Reading a nanobody interface with CTC_01256

A glutamine sits midway along a helix of the UPF0102 protein CTC_01256 from Clostridium tetani, surrounded by tyrosines, lysines and aliphatic side chains. This surface is the target for our nanobody. All structures and effects on binding described here come from computer prediction, not from laboratory measurement.

Target sequence: MNSYNKQIGNIGEAVAENYLIQNGYIILDRNFSCRVGEIDIIGKDGDIISFLEVKSRYGNLYGSPGESVNFAKQYKIYKTAQLYILKKKLNRFYFRFDVIEIIFNNYNDDYSIRLIKDAFQL

Starting nanobody: QLQLVESGGGLVQAGGSMRLSCAASGSIIGYTMGWHRQAPGKQRELVAAILDDTTEYDDSVKGRFTISRDNTKNTVYLQMNSLKVEDTAVYYCARYPPFFAEPDYWGQGTQVTVSS

Predicted complex (target, then binder):
Amino acid sequence: MNSYNKQIGNIGEAVAENYLIQNGYIILDRNFSCRVGEIDIIGKDGDIISFLEVKSRYGNLYGSPGESVNFAKQYKIYKTAQLYILKKKLNRFYFRFDVIEIIFNNYNDDYSIRLIKDAFQL
Amino acid sequence: QLQLVESGGGLVQAGGSMRLSCAASGSIIGYTMGWHRQAPGKQRELVAAILDDTTEYDDSVKGRFTISRDNTKNTVYLQMNSLKVEDTAVYYCARYPPFFAEPDYWGQGTQVTVSS
Repeated sequence: MNSYNKQIGNIGEAVAENYLIQNGYIILDRNFSCRVGEIDIIGKDGDIISFLEVKSRYGNLYGSPGESVNFAKQYKIYKTAQLYILKKKLNRFYFRFDVIEIIFNNYNDDYSIRLIKDAFQL
Repeated sequence: QLQLVESGGGLVQAGGSMRLSCAASGSIIGYTMGWHRQAPGKQRELVAAILDDTTEYDDSVKGRFTISRDNTKNTVYLQMNSLKVEDTAVYYCARYPPFFAEPDYWGQGTQVTVSS
């Protein structure tokens, strides 16, 4: 219940977006939400529409790298992506669900980023 | 196997209103449901979609058409107001699986004809 976790999430999304742009993604939308769920970043990786979940952690406090998106969250992401595709008439594109992990250093402003393409399929 | 049955189509004058119904033979809870239409000589196009309380509309019908659902009756509705001649088409009910943007079940269709 403190603003610390919200602040690190917001910083993580900004870091993730800049990383994606530097790696050739075109950003289509940010924080797309509806009653069924939300998607942090929607981008285009070449010809693929990527629906991205951003996970931000401190290396010492919140567990190990590679923590997966749980099934309930994956299901919400899928439902939200389906509505986005229908809204934007993107039925004929290839789609993928990616995760970007950001691990912040506890002692300075350094961080590491790992992009996990095709992180889950239902 | 799920069956979808449309009803409520017919002839209506331009400016009029009509309500279509789509009765499903099983539960539609948790599925995106859609109305598509196919005018003579054209490809089938999405008109409206609903998942829970979230709706999406094609720009050509936004503000005139309303999609709704009654989960207790396993029924989806399309309320069509301010009808135009270009709305003349066969209207199909469809269900989307959770992971695809293409329907897995279609109804037989109901004809809507809007006369000037």

Numbering is sequential along each chain, not by an antibody scheme. The glutamine is target Gln82, and the nanobody's three binding loops, CDR1 to CDR3, gather around its helix. Each round makes substitutions in the incumbent, the best design so far. Substituted residues always belong to the binder, and the partners they touch belong to the target.

Problem 1. Asp52 touches target Val36 and forms a salt bridge with Lys79, Asp58 pairs with Lys89, and Tyr96 rests on Leu86. Quick check on Asp52 to Met, Asp58 to Gln and Tyr96 to Ile together: gain, loss, or wash?

Solution. A predicted loss, with no reliable placement of the nanobody. Removing two salt bridges is a plausible cause, although the substitutions cannot be judged separately. The start remains the incumbent.

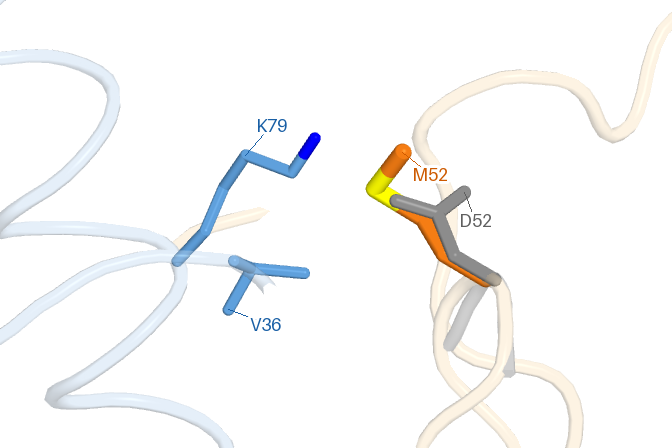
Asp52 to Met on the earlier pose, with the old side chain gray, the new one orange, and target Val36 and Lys79 blue. Dashes in these pictures mark polar contacts in a single prediction; the discussion ignores those that don't recur across predictions.

Problem 2. Phe100 in CDR3 makes a backbone hydrogen bond to target Gln82. After Phe100 to Trp, how well does the nanobody bind?

Solution. Probably about as well as before. Trp keeps the bond in the model, presumably because it needs no particular side chain. Phe100 stays.

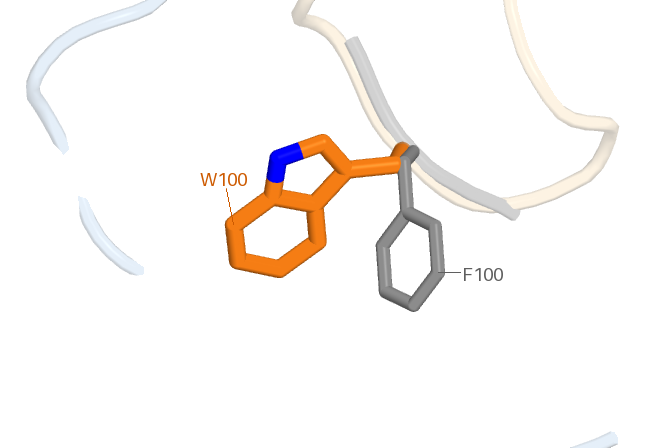
Phe100 to Trp, with no target residue near enough to draw.

Problem 3. Gly30 grazes target Tyr75 and Lys79, Glu56 lies against Lys87, and Phe100 bonds to Gln82. How do Gly30 to Ile, Glu56 to Lys and Phe100 to Met affect the bound state?

Solution. It is predicted to be strongly destabilised, and the set is dropped. No dependable pose emerges, but added bulk at 30 and a positive charge facing Lys87 are reasonable suspects.

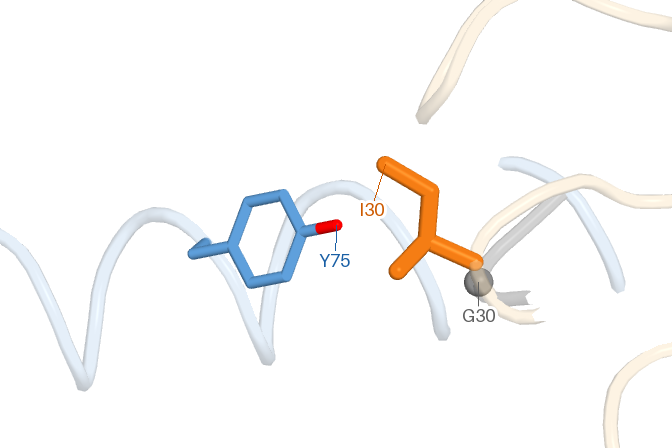
Gly30 to Ile on the earlier pose, beside target Tyr75.

Problem 4. Take Gly30 to Leu alone, where CDR1 skims target Tyr75 and Lys79. Gain, loss, or wash?

Solution. A computed loss, so Gly30 stays. The docking becomes uncertain. Perhaps there is little room here, or the loop needs a backbone shape that glycine adopts more easily.

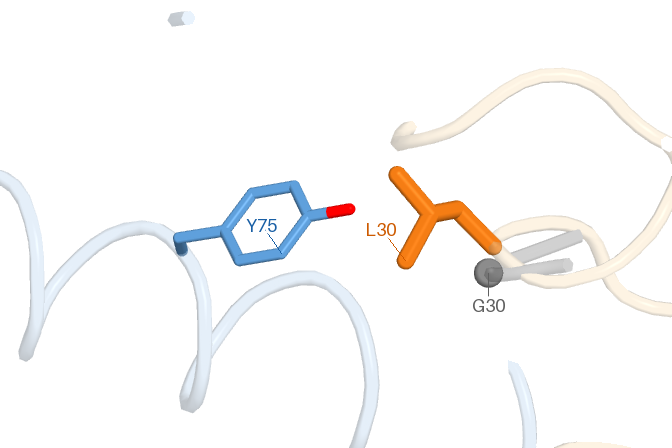
Gly30 to Leu on the earlier pose, beside target Tyr75.

Problem 5. Phe100 to Arg puts a charge on the residue whose backbone bonds to target Gln82. How well does this variant bind?

Solution. About as well, by prediction, and the incumbent stands. The bond survives a shift in pose. Binder Leu51 trades target Leu83 for Tyr78 and Gln82, and binder Asp52 gains a hydrogen bond to Tyr75. Meanwhile, binder Thr32 loses its bond to Gln82 and binder Leu46 leaves Leu86. These changes may roughly cancel.

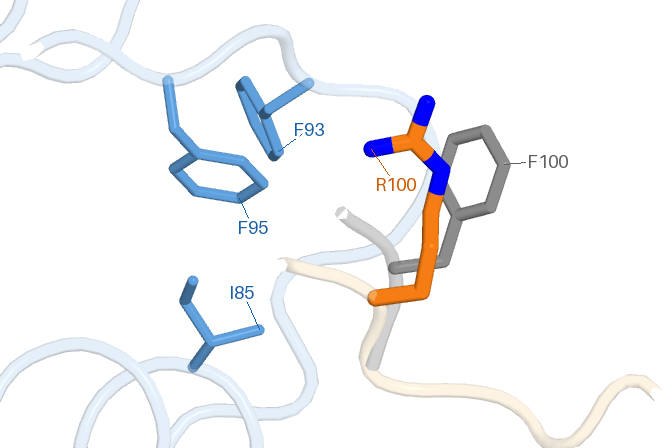
Phe100 to Arg, with the old binder laid onto the new pose, near target Ile85, Phe93 and Phe95.

Problem 6. Phe100 to Leu removes the aromatic ring at this same Gln82 contact. What happens to the bound state?

Solution. It is essentially unaltered in the model, and Phe100 is retained. The backbone bond persists again, suggesting that the ring contributes little.

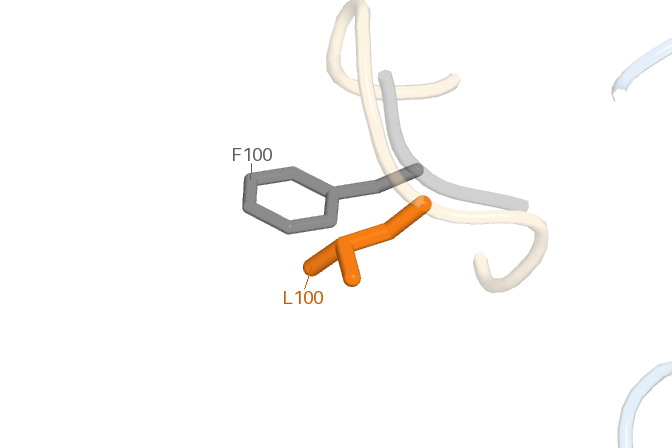
Phe100 to Leu, with no target residue near enough to draw.

Problem 7. Pro98 brushes target Tyr75, Tyr78 and Gln82, while Phe99 presses against Tyr78 and Leu122. Ala101 touches Ile85 and Asn91, with a backbone hydrogen bond to the latter. Are Pro98 to Arg, Phe99 to Gly and Ala101 to Ser a gain, loss, or wash?

Solution. A predicted loss, without a trustworthy pose, and none is kept. Losing proline and adding glycine may loosen CDR3 just as it gives up a large hydrophobic contact.

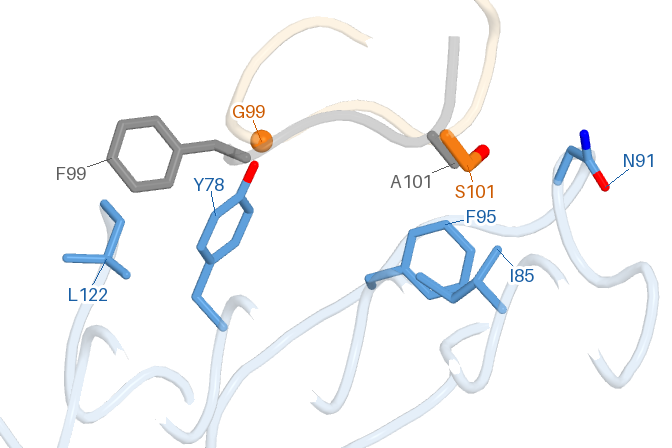
Ala101 to Ser and Phe99 to Gly, with target Tyr78, Ile85, Asn91, Phe95 and Leu122.

Problem 8. Glu56 in CDR2 lies along target Lys87. After Glu56 to Phe, how well does the nanobody bind?

Solution. Predicted binding is about the same, so Glu56 stays. The ring touches both Lys87 and Leu83, and this extra packing may offset the lost charge attraction.

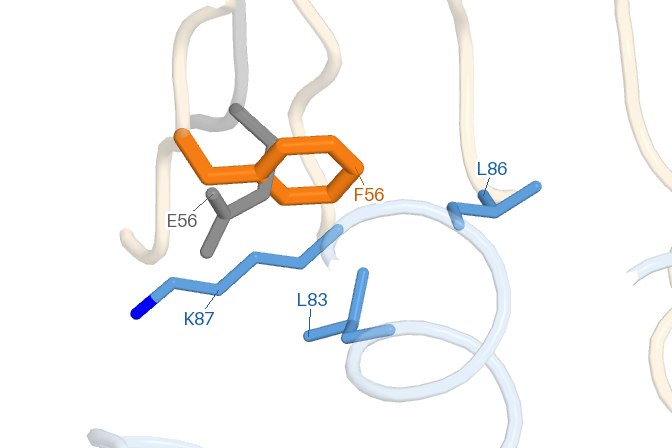
Glu56 to Phe, with target Leu83, Leu86 and Lys87.

Problem 9. Phe99 sits against target Tyr78 and Leu122. How would you characterise the impact of Phe99 to His on the bound state?

Solution. The modelled bound state is destabilised, and its geometry becomes unclear. Histidine keeps a ring but is more polar, which suggests that this patch prefers a hydrophobic partner. The incumbent holds.

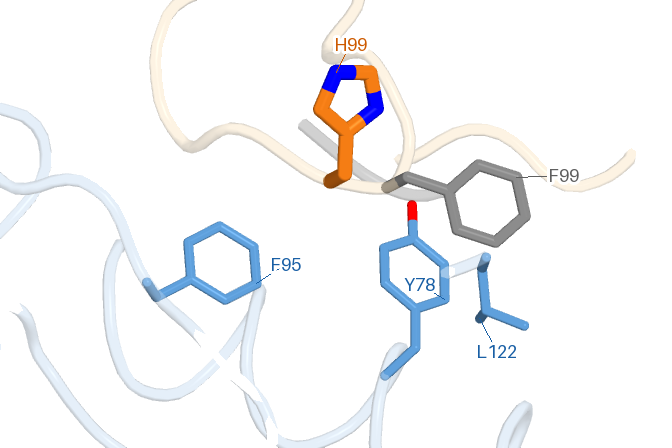
Phe99 to His, with target Tyr78, Phe95 and Leu122.

Problem 10. Asp58 pairs with target Lys89, Phe99 meets Tyr78 and Leu122, and Glu102 only just reaches Asn91. Consider Asp58 to Tyr, Phe99 to Val and Glu102 to Tyr: gain, loss, or wash?

Solution. A computed loss, and all are discarded. With no credible pose to inspect, we can only suspect that valine is too short or that the salt bridge is missed.

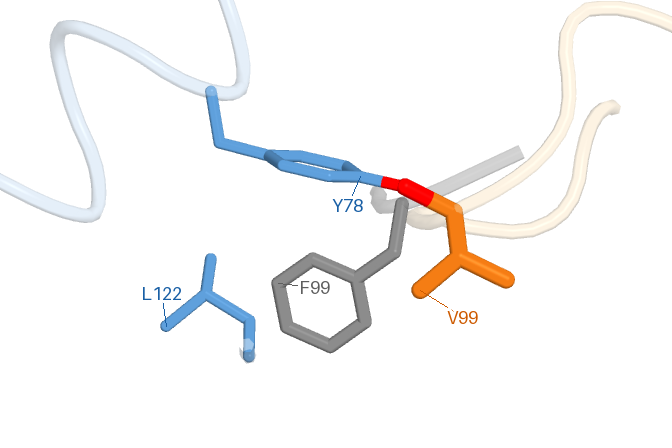
Phe99 to Val, with target Tyr78 and Leu122.

Problem 11. Leu51 nestles among target Val36, Lys79 and Leu83, Phe100 bonds to Gln82, and Glu102 grazes Asn91. After Leu51 to Glu, Phe100 to Asp and Glu102 to Gln, how well does the nanobody bind?

Solution. Probably less well, and the model cannot place it securely. Putting a carboxylate into the largely greasy surroundings of 51 could be costly, though this round does not isolate that effect. Nothing carries forward.

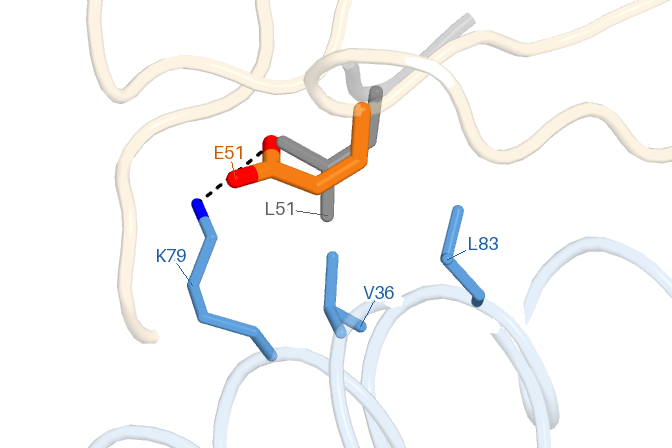
Leu51 to Glu, with target Val36, Lys79 and Leu83.

Problem 12. Thr54 in CDR2 leans on target Leu83. What does Thr54 to Ala do to the bound state?

Solution. It is predicted to be stabilised, and this variant becomes the incumbent. Ala54 settles against target Cys34, Arg35 and Val36. Binder Glu56 gains a salt bridge to target Lys87, although binder Lys62 also comes near that like charge. The smaller side chain may let the loop seat more comfortably.

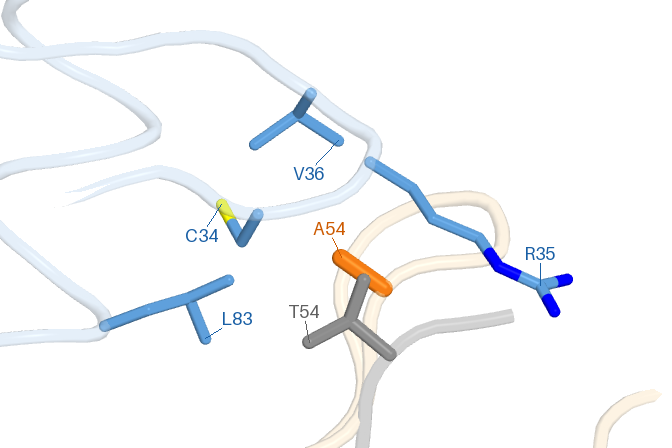
Thr54 to Ala, with target Cys34, Arg35, Val36 and Leu83.

Problem 13. Asp53 now rests against target Arg35, Glu56 pairs with Lys87, and Pro98 lightly contacts Gln82. Are Asp53 to Phe, Glu56 to Asp and Pro98 to Asn a gain, loss, or wash?

Solution. A large predicted loss, leaving the incumbent in place. The pose is unresolved. Possible costs include removing an acid beside Arg35, shortening the reach to Lys87 and relaxing CDR3.

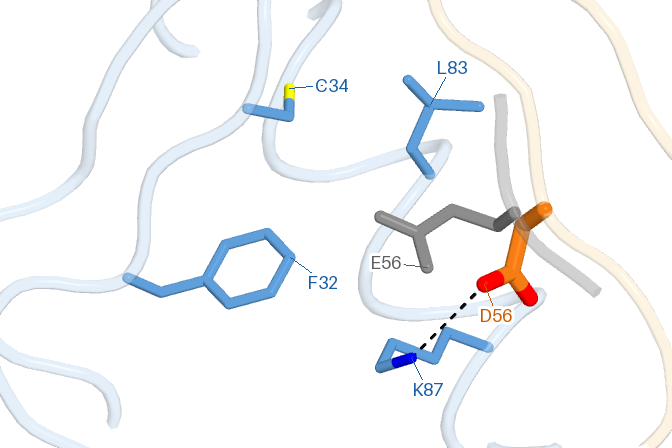
Glu56 to Asp, with target Phe32, Cys34, Leu83 and Lys87.

Problem 14. Asp52 touches target Val36 and forms a salt bridge with Lys79. After Asp52 to Glu, how well does the nanobody bind?

Solution. Better than before, by prediction, so Glu52 joins Ala54 in the incumbent. Both contacts persist, and binder framework residue Leu46 gains a backbone hydrogen bond to target Lys89. The extra methylene may ease the geometry of the charge pair, though the local contacts alone do not explain the gain.

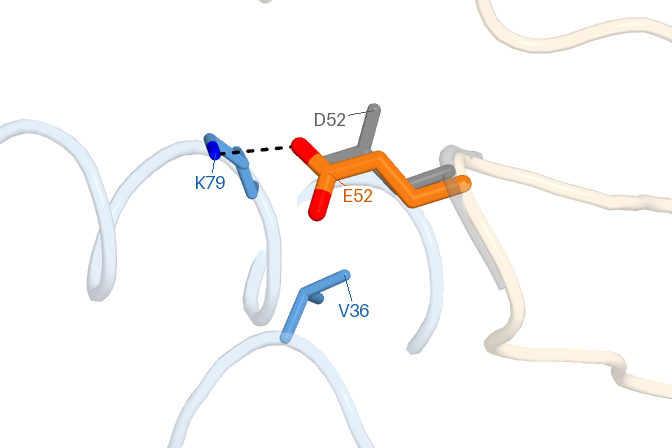
Asp52 to Glu, with target Val36 and Lys79.

Problem 15. Glu56 pairs with target Lys87, Phe99 contacts Tyr75, Tyr78 and Leu122, and Glu102 skims Asn91. How do Glu56 to Trp, Phe99 to Tyr and Glu102 to Leu affect the bound state?

Solution. The computed bound state is greatly destabilised, and the set is rejected. No convincing arrangement appears. A hydroxyl in the hydrophobic patch at 99 could contribute, as could exchanging a salt bridge for a bulky ring at 56.

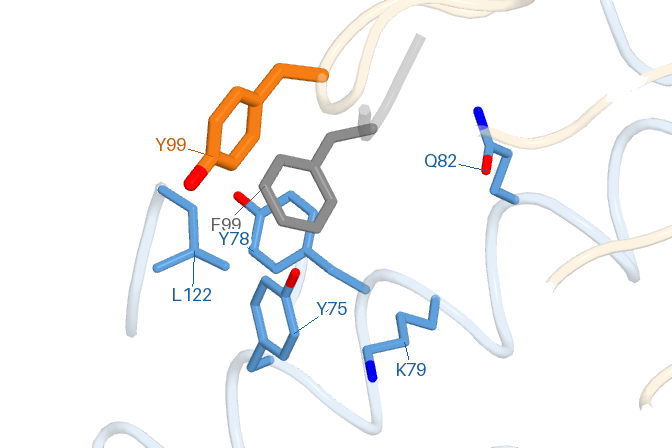
Phe99 to Tyr on the earlier pose, with target Tyr75, Tyr78, Lys79, Gln82 and Leu122.

Problem 16. Glu52 lies against target Val36 and pairs with Lys79. Quick check on Glu52 to Thr: gain, loss, or wash?

Solution. A large predicted loss, so Glu52 stays. Threonine loses the salt bridge and scarcely reaches Val36. A new backbone hydrogen bond between binder Phe99 and target Tyr78 does not compensate. This lone substitution suggests that 52 needs an acid able to reach Lys79.

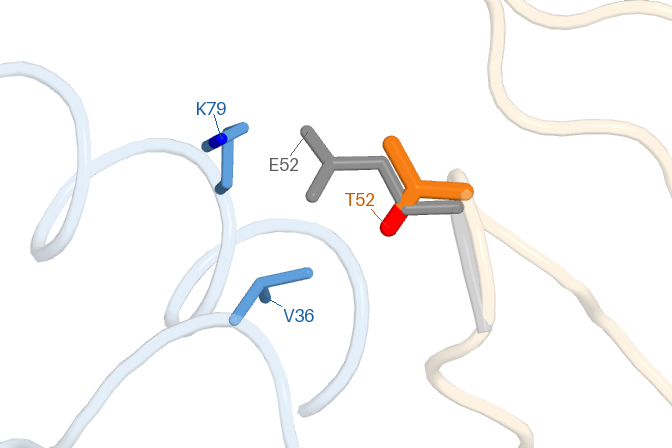
Glu52 to Thr, with target Val36 and Lys79.

Problem 17. Glu56 pairs with target Lys87, Phe99 meets Tyr75, Tyr78 and Leu122, and Phe100 bonds to Gln82. After Glu56 to Tyr, Phe99 to Leu and Phe100 to Ser, how well does the nanobody bind?

Solution. It is expected to bind better, and all three enter the incumbent. The pose shifts. Leu99 leaves Tyr75, keeps Tyr78 and Leu122, and reaches Ile85, Phe95 and Phe97. Both Leu99 and Ser100 make backbone hydrogen bonds to Gln82, while Tyr56 lies along Lys87 without the salt bridge.

Elsewhere, binder Thr32 exchanges its bond to Gln82 for packing, binder Leu51 moves from Leu83 to Tyr78 and Gln82, and binder Leu46 loses its bond to Lys89. Leucine's branched shape may fit the hydrophobic patch better than a flat ring, but the credit belongs to the set.

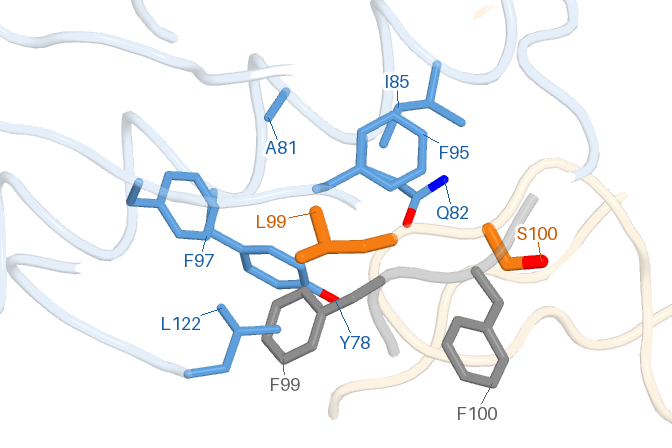
Phe99 to Leu and Phe100 to Ser, with the old binder laid onto the new pose, among target Tyr78, Gln82, Ile85, Phe95, Phe97 and Leu122.

Problem 18. Leu51 contacts target Tyr78, Lys79 and Gln82, Leu99 occupies the patch around Phe95, and Ala101 touches Ile85 and Lys89. What do Leu51 to Tyr, Leu99 to Trp and Ala101 to Trp do to the bound state?

Solution. It is predicted to be severely destabilised, and the incumbent is kept. The nanobody finds no well-defined position, plausibly because large rings crowd places that smaller side chains already fill.

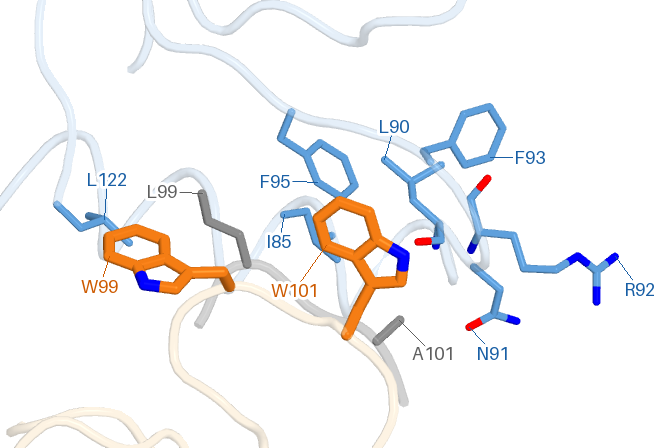
Leu99 to Trp and Ala101 to Trp on the earlier pose, near target Ile85, Leu90, Asn91, Phe95 and Leu122.

The best design overall comes from round 17 and carries Asp52 to Glu, Thr54 to Ala, Glu56 to Tyr, Phe99 to Leu and Phe100 to Ser. It is predicted to be far better than the start, with a confidently modelled interface.

Final nanobody: QLQLVESGGGLVQAGGSMRLSCAASGSIIGYTMGWHRQAPGKQRELVAAILEDATYYDDSVKGRFTISRDNTKNTVYLQMNSLKVEDTAVYYCARYPPLSAEPDYWGQGTQVTVSS

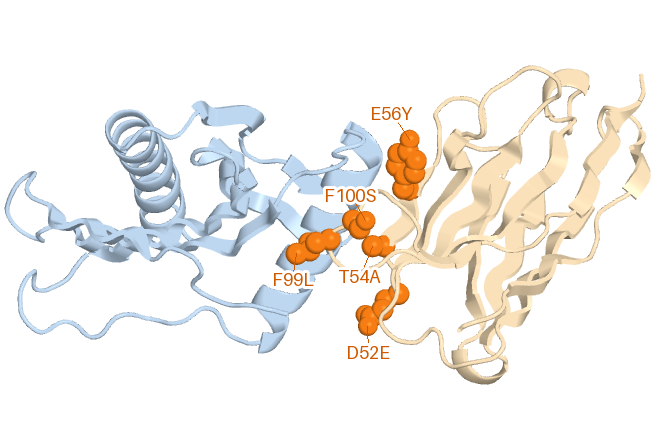
The final complex, with the target pale blue, the binder pale orange and side chains that differ from the start as orange spheres.

The predictions favor a binder that holds the target helix with both CDR2 and CDR3. In CDR2, the clearest preferences are an acid at 52 facing target Lys79, with Glu ahead of Asp, and a small Ala at 54 near target Val36. In the final model, binder Glu52 also hydrogen bonds to Tyr75, and binder Asp53 joins it in pairing with Lys79. Position 56 accepts Glu, Phe or Tyr alongside target Lys87.

In CDR3, the predictions favor a hydrophobic residue at 99, with Leu in the best combination, and backbone hydrogen bonds to target Gln82. Position 100 tolerates varied side chains. Binder Leu51 and Ala101 add packing along the helix, while binder Leu46 and Tyr96 cover target Leu86. The predictions argue against removing the acid at 52, putting a polar ring at 99 or adding bulk at Gly30, and, with less certainty about each position, against large aromatics at 51, 99 and 101 together.